Researcher: A phenylalanine on a target loop lies against the first helix of this 75-residue minibinder. The target is a Knr4/Smi1-like domain-containing protein from Lachnospiraceae.

Target sequence: MDSLNFKNMIKEFSNKRPLLLSLNTDQKAAEEMITDVEKYYDIKLPKQYKEFVKDYGGGYFGFIVVFSCDHNSMFYIKDNVAKNWIYEKNFIPIIDLETGDFWGFEIKEGICQKTVGLYSHEEDEIQESTMDFFDVLIKYGFKSKI

Starting binder: MLNPIEELKEAMVDLVEEYVAKGQKPDKDDIVKAFTNKLREKLSGMSPRVRDRVLRRIIRFLRRLIEVANKMLKQ

Here is the predicted structure of the unmutated complex.
């Protein structure tokens, strides 16, 4: 989905379920915090992820956990995602399902793809999806009770 | 298909929201007791390693829920 639709849906969820949208703890990312993460993994992060961490920070986001660029957070991506994910799987976990599974971005030539993939720890494989990052955040971060 | 941990989180949020709506402070031990059977059910199909991880993550999430709920009740 586009940025305007995403922002409108988040505002609607915040009005209807303020407890759920008040859980986040992570600092909104400055551009240098994002660039530091990109340099560390030698990747380019997707536009939607960068927009998200700038506007919302990360960490708890509704019912899910989103790894962030906040180095003071327990959800800091560098503390949660070892570089071997990139080298061995061409994948960077971004959303922690907390079972050993992740939503994340597949990487081609150092560039994160726009669509998310699902890593299954039981199969040790990544399943492709047609969802972009904002689609996954809305679908799994906030169940439609509106 | 909905992730089993997501169903537990959803039910916990619903219950904590009820506490807040009634002006009552949520109690972690009472909430854990209320979900003992559902926790046992959802965790029973998991390996011991995954079960331990999931349980720790649910307790962490519940602690954050209660913290935010207490802030809302003080206002």
């Amino acid at each position: 989905m586009d940025s305007l639709n995403f922002k409108n849906m988040i505002k609607e969820f915040s009005n209807k379920r303020p407890l759920l949208l008040s859980l986040n703890t992570d600092q909104k990312a400055a551009e240098e915090m994002i660039t530091d993460v990109e340099k560390y993994y030698d990747i380019k992060l997707p536009k939607q992820y960068k927009e998200f961490v700038k506007d919302y920070g990360g960490g708890y986001f509704g019912f899910i956990v989103v790894f962030s660029c906040d180095h003071n957070s327990m959800f800091y991506i560098k503390d949660n995602v070892a570089k071997n994910w990139i080298y061995e799987k061409n994948f960077i976990p971004i959303i922690d399902l907390e079972t050993g599974d992740f939503w994340g971005f597949e990487i081609k030539e150092g560039i994160c793809q726009k669509t998310v993939g699902l890593y299954s720890h039981e199969e040790d494989e990544i399943q492709e999806s047609t969802m972009d990052f904002f689609d996954v955040l809305i679908k799994y971060g906030f169940k439609s009770k509106i | 298909m909905l992730n089993p941990i997501e169903e537990l989180k959803e039910a916990m949020v619903d219950l904590v929201e009820e506490y807040v709506a009634k002006g009552q402070k949520p109690d972690k031990d009472d909430i854990v007791k209320a979900f003992t059977n559902k926790l046992r059910e959802k965790l029973s199909g998991m390996s011991p390693r995954v079960r331990d991880r999931v349980l720790r993550r649910i307790i962490r999430f519940l602690r954050r829920l209660i913290e935010v709920a207490n802030k809302m009740l003080k206002q």

Modeller: That is the target's Phe63, and the binder's third helix meets the target too. All structures and outcomes here are computed, not measured. Swaps are in the binder, and each mutant is built on and compared with the reference, the best design so far.

Researcher: Would Glu10Asp/Phe61Trp bind less well than the starting design?

Modeller: No, it is predicted to bind about as well. The shorter Asp10 loses the salt bridge to target Lys143. Trp61 keeps target Leu23 and Tyr60, reaches Phe63 and hydrogen-bonds to the Gly62 backbone. Loss and gain may cancel, and the reference stays.

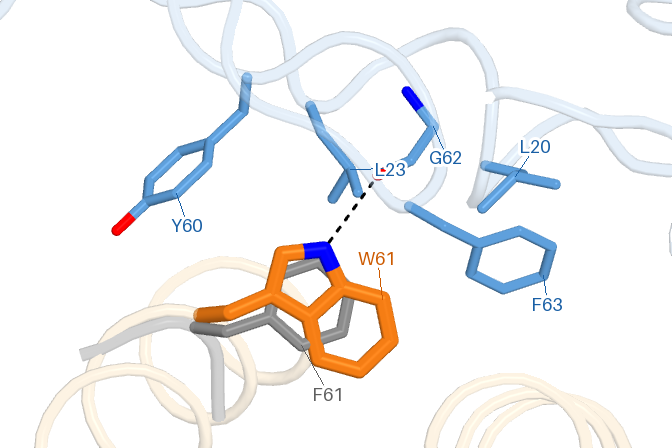
Phe61Trp near target Leu23, Tyr60, Gly62 and Phe63, with the old side chain gray, the new one orange and target residues blue. These views use one predicted model apiece and draw its polar contacts as dashes; only those that persist from model to model count as bonds in the text.

Researcher: Predict the consequence of Met1Tyr for target engagement.

Modeller: Probably stronger engagement. Met1, on the binder's opening loop, has no lasting contact. Tyr1 rests against target Leu97 and Leu118 and hydrogen-bonds to Asp101, while binder Asn3 gains a bond to the Leu97 backbone. A ring with a hydroxyl seems to suit this partly greasy, partly polar patch. This becomes the reference.

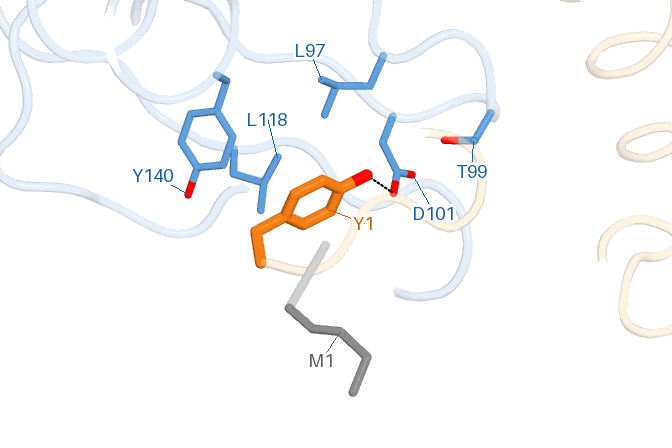
Met1Tyr near target Leu97, Asp101 and Leu118, with the old binder laid onto the new pose.

Researcher: Does Arg57Asn/Ala69Gly sacrifice binding strength?

Modeller: No, predicted strength improves. In the third helix, Asn57 touches target Glu98 as arginine does, but adds a hydrogen bond to its backbone. Position 69 only grazes target Leu19 either way. The new bond is a plausible cause, though neither swap is isolated. Both join Tyr1 in the reference.

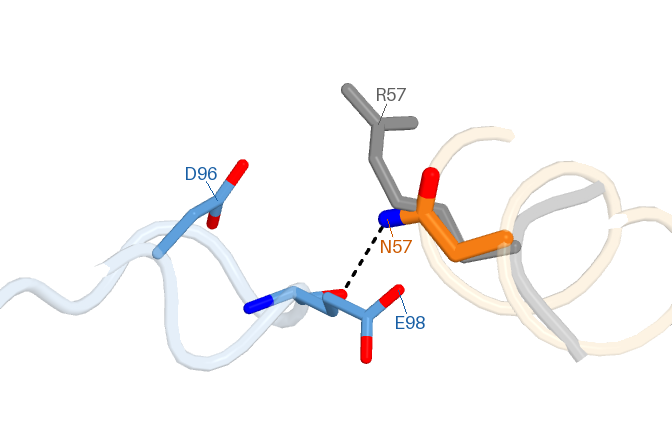
Arg57Asn beside target Asp96 and Glu98.

Researcher: Should I expect Arg53Gln/Leu65Asp to leave binding intact, or change it?

Modeller: Change it for the worse, by prediction. Gln53 gives up arginine's contacts with target Thr99 and Gly100. Asp65 replaces leucine's packing against target Leu23 with a charge beside a greasy surface. Either could be responsible.

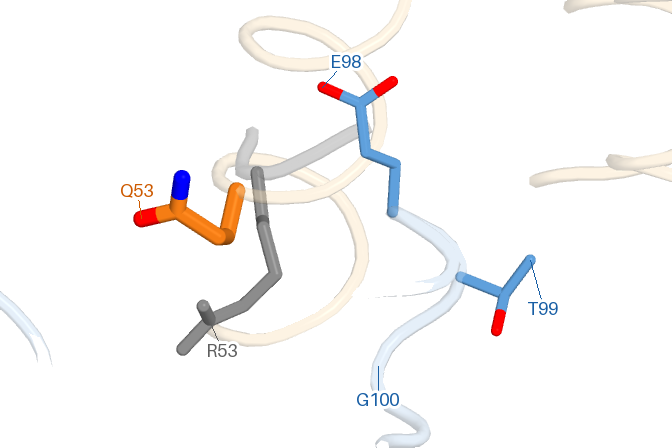
Arg53Gln near target Glu98, Thr99 and Gly100.

Researcher: My colleague thinks Arg64Tyr binds more poorly than the reference. Is that true?

Modeller: Yes, the prediction agrees. Arg64 hydrogen-bonds to the backbone of target Ser22 and Leu23 and lies against Leu23, Thr25 and Tyr60. Tyrosine retains only Tyr60, so its rigid ring may fit this spot poorly.

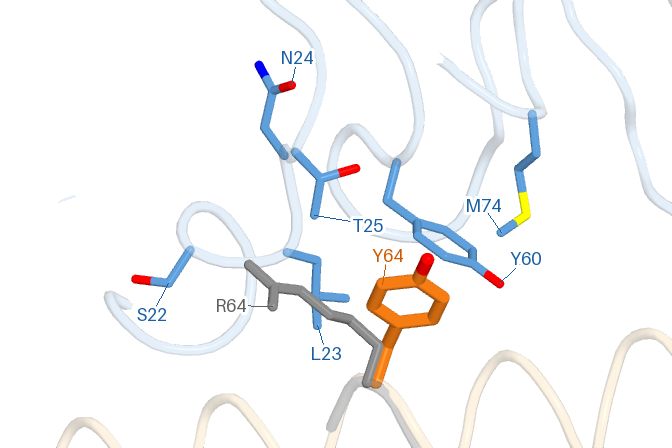
Arg64Tyr among target Ser22, Leu23, Thr25 and Tyr60.

Researcher: Would Glu6Leu bind less well?

Modeller: No, about as well in the model. This first-helix position trades contact with target Lys143 for Thr99. The binder's opening loop gains some contacts and loses others, apparently an even exchange.

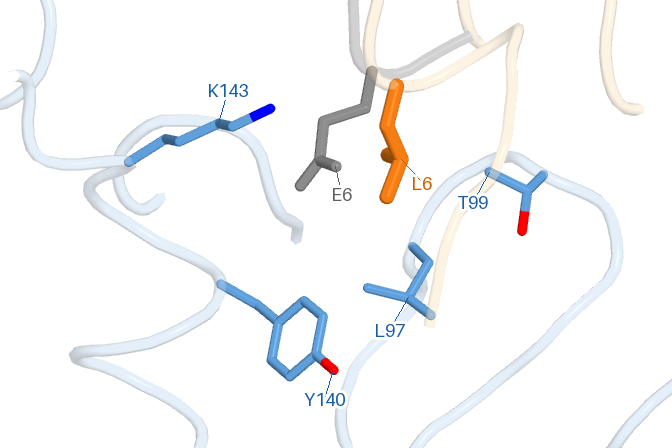
Glu6Leu near target Thr99 and Lys143.

Researcher: What do you predict for Val13Ala/Arg64Thr?

Modeller: Probably no change in engagement. Ala13 keeps target Phe63 but loses Leu20. Thr64 forfeits the backbone hydrogen bonds yet touches both Leu23 and Tyr60 of the target. Those bonds therefore look dispensable here, and tyrosine's problem may be its bulk or its loss of Leu23.

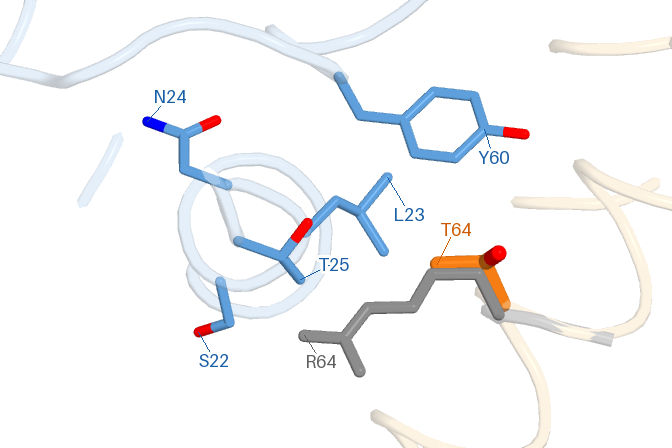
Arg64Thr near target Ser22, Leu23 and Tyr60.

Researcher: Does Tyr1Leu/Lys9Arg sacrifice binding strength?

Modeller: Yes, the predicted loss is large. Leu1 holds none of tyrosine's contacts. Arg9 keeps lysine's salt bridge to target Glu98 and its bond to the Phe63 backbone, but no longer nestles against Phe63. Binder Glu10 also loses target Lys143. Losing tyrosine probably matters, but Arg9 may share the blame.

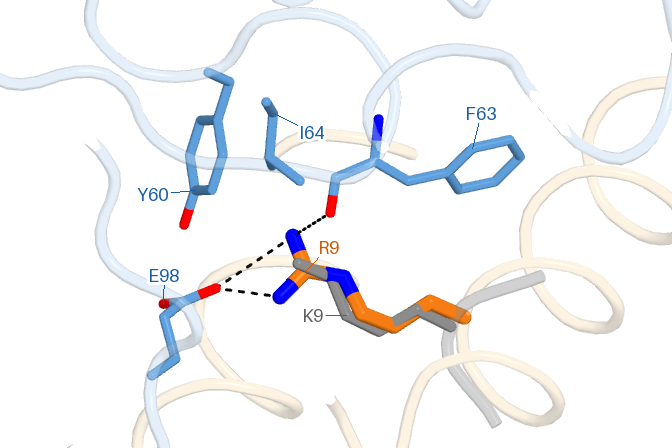
Lys9Arg beside target Phe63 and Glu98.

Researcher: Should I expect Asp14Arg to leave binding intact?

Modeller: Yes, intact by prediction. A first-helix salt bridge to target Arg17 gives way to two neighboring positive charges. That would usually be unfavorable, and the contacts do not explain why it is tolerated.

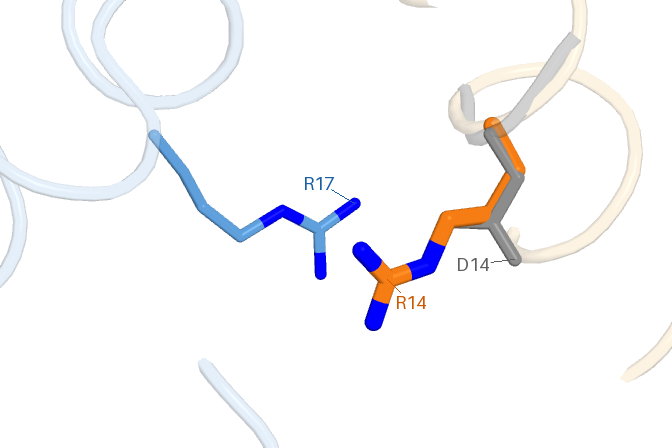
Asp14Arg beside target Arg17.

Researcher: Is my colleague right that Leu2Lys binds more poorly?

Modeller: No, predicted binding is comparable. Neither side chain at this loop position settles against the target, so the new charge probably meets only water.

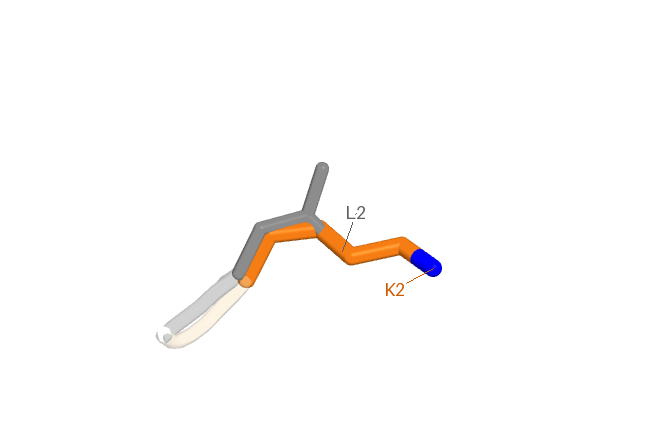
Leu2Lys, with no target residue close enough to draw.

Researcher: Would Asp14Arg/Val68Ala bind less well?

Modeller: No, the model has it about level. Arg14 again sits near target Arg17. In the third helix, Val68 leans on target Leu19, Ser22 and Leu23, which alanine only brushes. Binder Leu65 picks up Leu19, perhaps compensating.

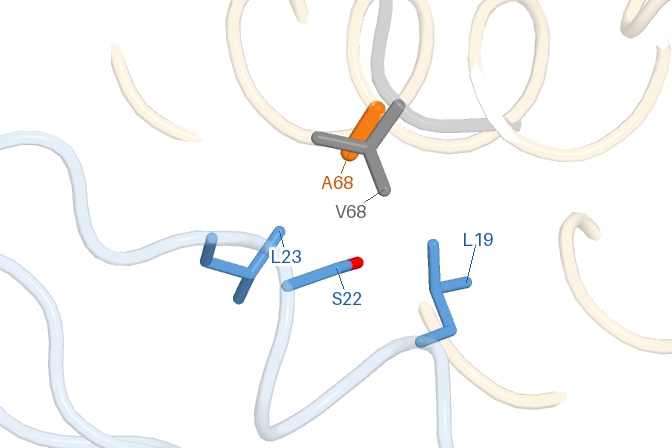
Val68Ala near target Leu19, Ser22 and Leu23.

Researcher: Predict the consequence of Asp14Arg/Val20Ile.

Modeller: Probably unchanged engagement. Arg14 again gives up the bridge to target Arg17. Ile20, in the first helix, reaches target Leu19, which valine does not hold, but the extra contact brings no net gain.

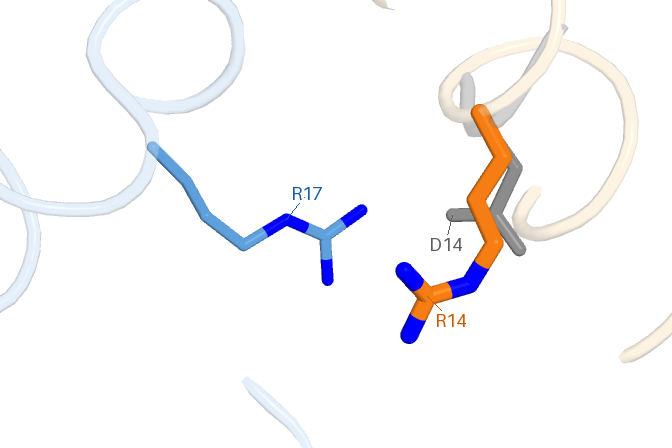
Asp14Arg next to target Arg17.

Researcher: Does Tyr1Phe/Asn3Glu sacrifice binding strength?

Modeller: Yes, predicted strength falls. Phe1 lacks the hydroxyl to bond with target Asp101, leaves Leu97 and Leu118, and merely skims Thr99. Glu3 loses the bond to the target's Leu97 backbone. The loop seems to lose its anchorage, though the two effects cannot be separated.

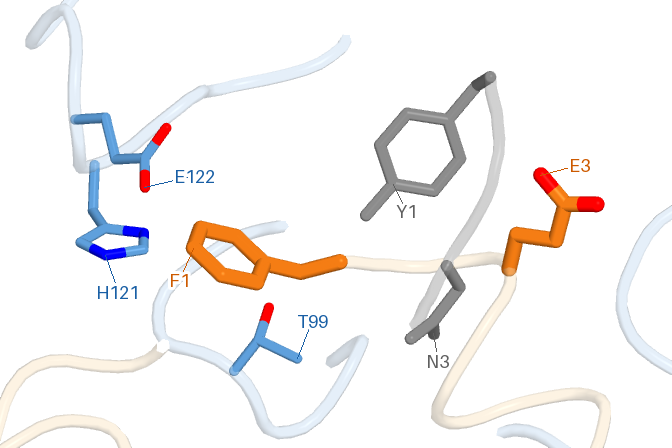
Tyr1Phe/Asn3Glu near target Thr99, His121 and Glu122, with the old binder laid onto the new pose.

Researcher: Should I expect Asp14Arg/Leu65Val to change binding?

Modeller: No, it is expected to stay intact. Binder Glu10 takes over the salt bridge to target Arg17 that position 14 loses. Val65 stays hydrophobic, keeping target Leu23 and adding Leu19.

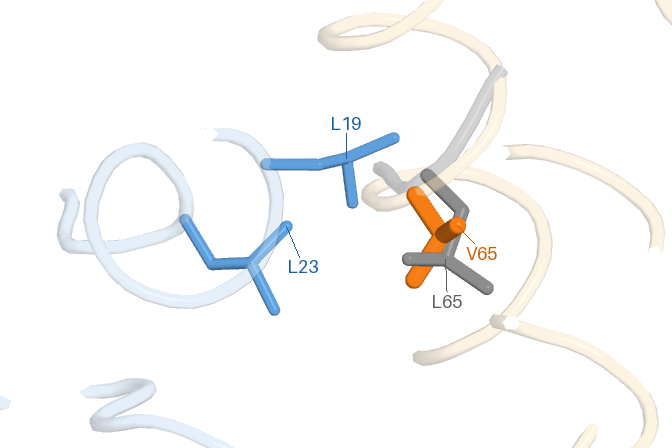
Leu65Val beside target Leu19 and Leu23.

Researcher: My colleague suspects Leu65Val alone binds more poorly. Does it?

Modeller: No, computed binding is comparable. Valine again touches both target leucines, while binder Val16 loses Leu19 and Arg53 loses target Thr99. A smaller greasy side chain evidently serves about as well.

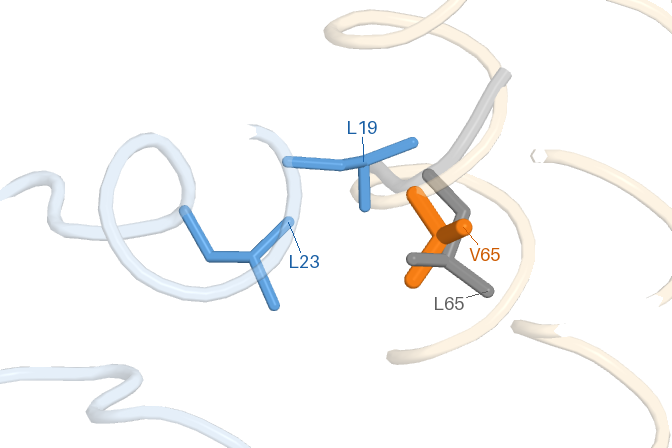
Leu65Val against target Leu19 and Leu23.

Researcher: Would Val20Ile alone bind less well?

Modeller: No, about as well by prediction. The added carbon makes only glancing contact with target Leu19, suggesting that this position lies at the rim of the interface.

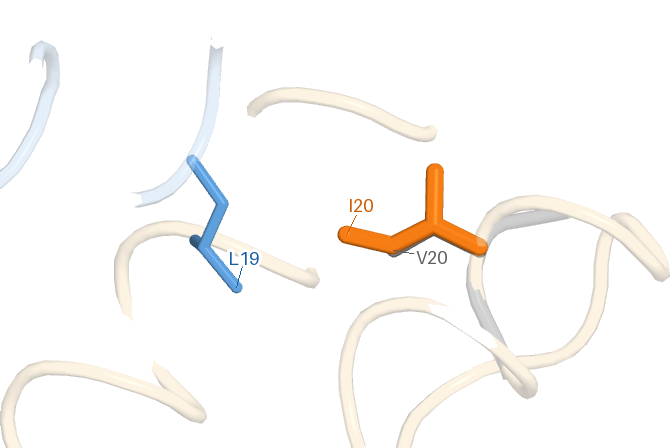
Val20Ile near target Leu19.

Researcher: Predict the consequence of Glu17Pro.

Modeller: Probably weaker engagement. Proline keeps the contact with target Leu19 but loses the salt bridge to target Arg17. It also lacks the backbone hydrogen a helix needs. Since losing Asp14's bridge is tolerated, strain in the first helix may be the greater cost.

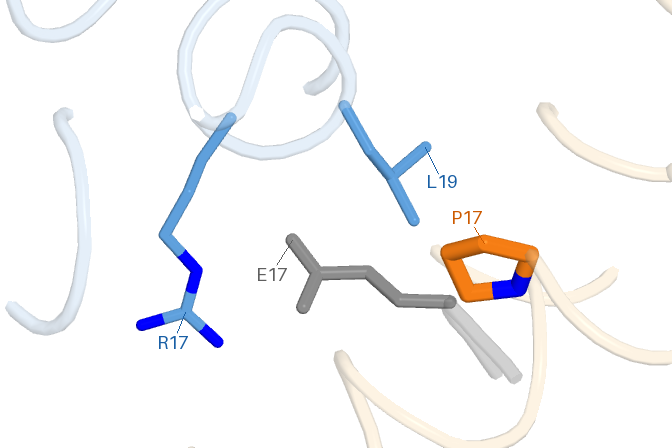
Glu17Pro near target Arg17 and Leu19.

Researcher: Does Ile5Ala sacrifice binding strength?

Modeller: Yes, in the prediction it does. Ile5, early in the first helix, presses against target Thr99. Alanine scarcely reaches it, and binder Pro4 loses Thr99 too. Hydrophobic bulk here probably helps seat this end of the binder.

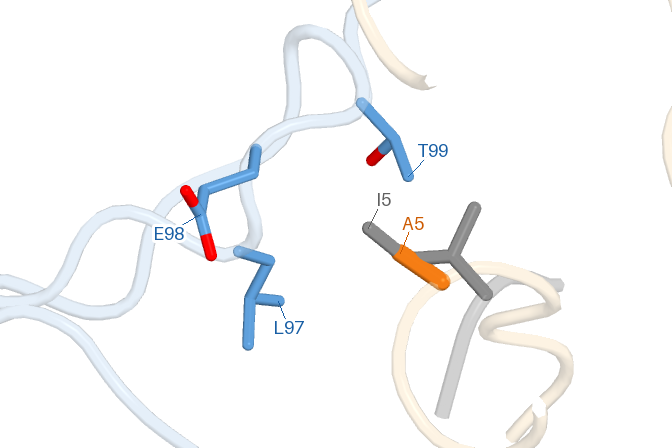
Ile5Ala near target Leu97, Glu98 and Thr99.

Researcher: Should I expect Phe61Gln to leave binding intact, or change it?

Modeller: The predicted change is for the worse. Phe61 spans target Leu23 and Tyr60, and its backbone hydrogen-bonds to Tyr60. Glutamine keeps only a touch on Tyr60. With tryptophan tolerated alongside Glu10Asp, this surface appears to prefer a large ring to a polar chain.

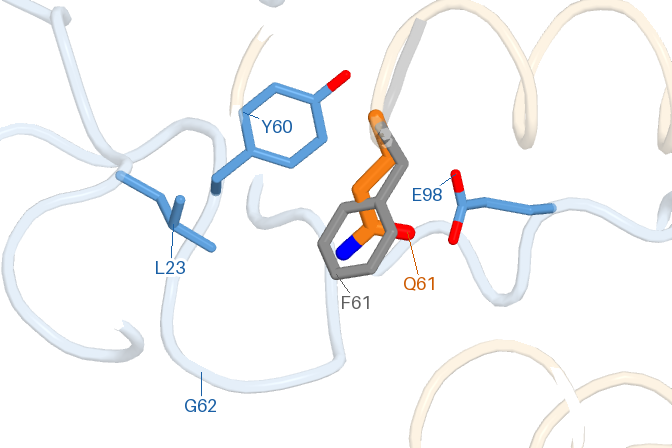
Phe61Gln near target Leu23 and Tyr60.

Researcher: Which design is best overall?

Modeller: Met1Tyr/Arg57Asn/Ala69Gly, which is predicted to bind better than the start, with a confidently modelled interface.

Its sequence: YLNPIEELKEAMVDLVEEYVAKGQKPDKDDIVKAFTNKLREKLSGMSPRVRDRVLRNIIRFLRRLIEVGNKMLKQ

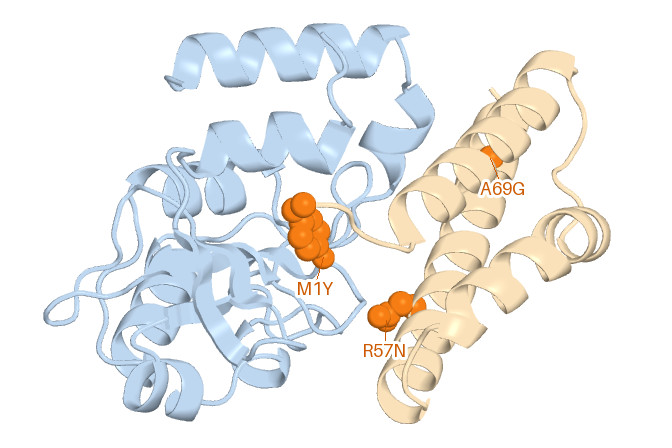
The whole final complex, with the target pale blue, the binder pale orange and side chains differing from the start as orange spheres.

Researcher: What does this target want from a binder?

Modeller: The predictions favor tyrosine at binder position 1, with its ring against target Leu97 and Leu118 and its hydroxyl toward Asp101. They favor hydrophobic bulk at 5 against target Thr99 and an aromatic at 61 across Leu23 and Tyr60. Position 64 takes arginine, or threonine alongside Val13Ala, both touching those same two residues. Leucine or valine serves at 65. Asn57, bonded to the target's Glu98 backbone, is favored together with Gly69. Asn3, Lys9 and Arg53 are prudent to keep, although each is replaced only in a double mutant.

Binder positions 2, 6, 14, 20 and 68 tolerate the swaps tried, and an added contact does not guarantee a predicted gain. The predictions disfavor proline at 17, alanine at 5, glutamine at 61, tyrosine at 64 and the Arg53Gln/Leu65Asp pair. Both mutants that remove Tyr1 also fall back, Tyr1Leu/Lys9Arg most sharply.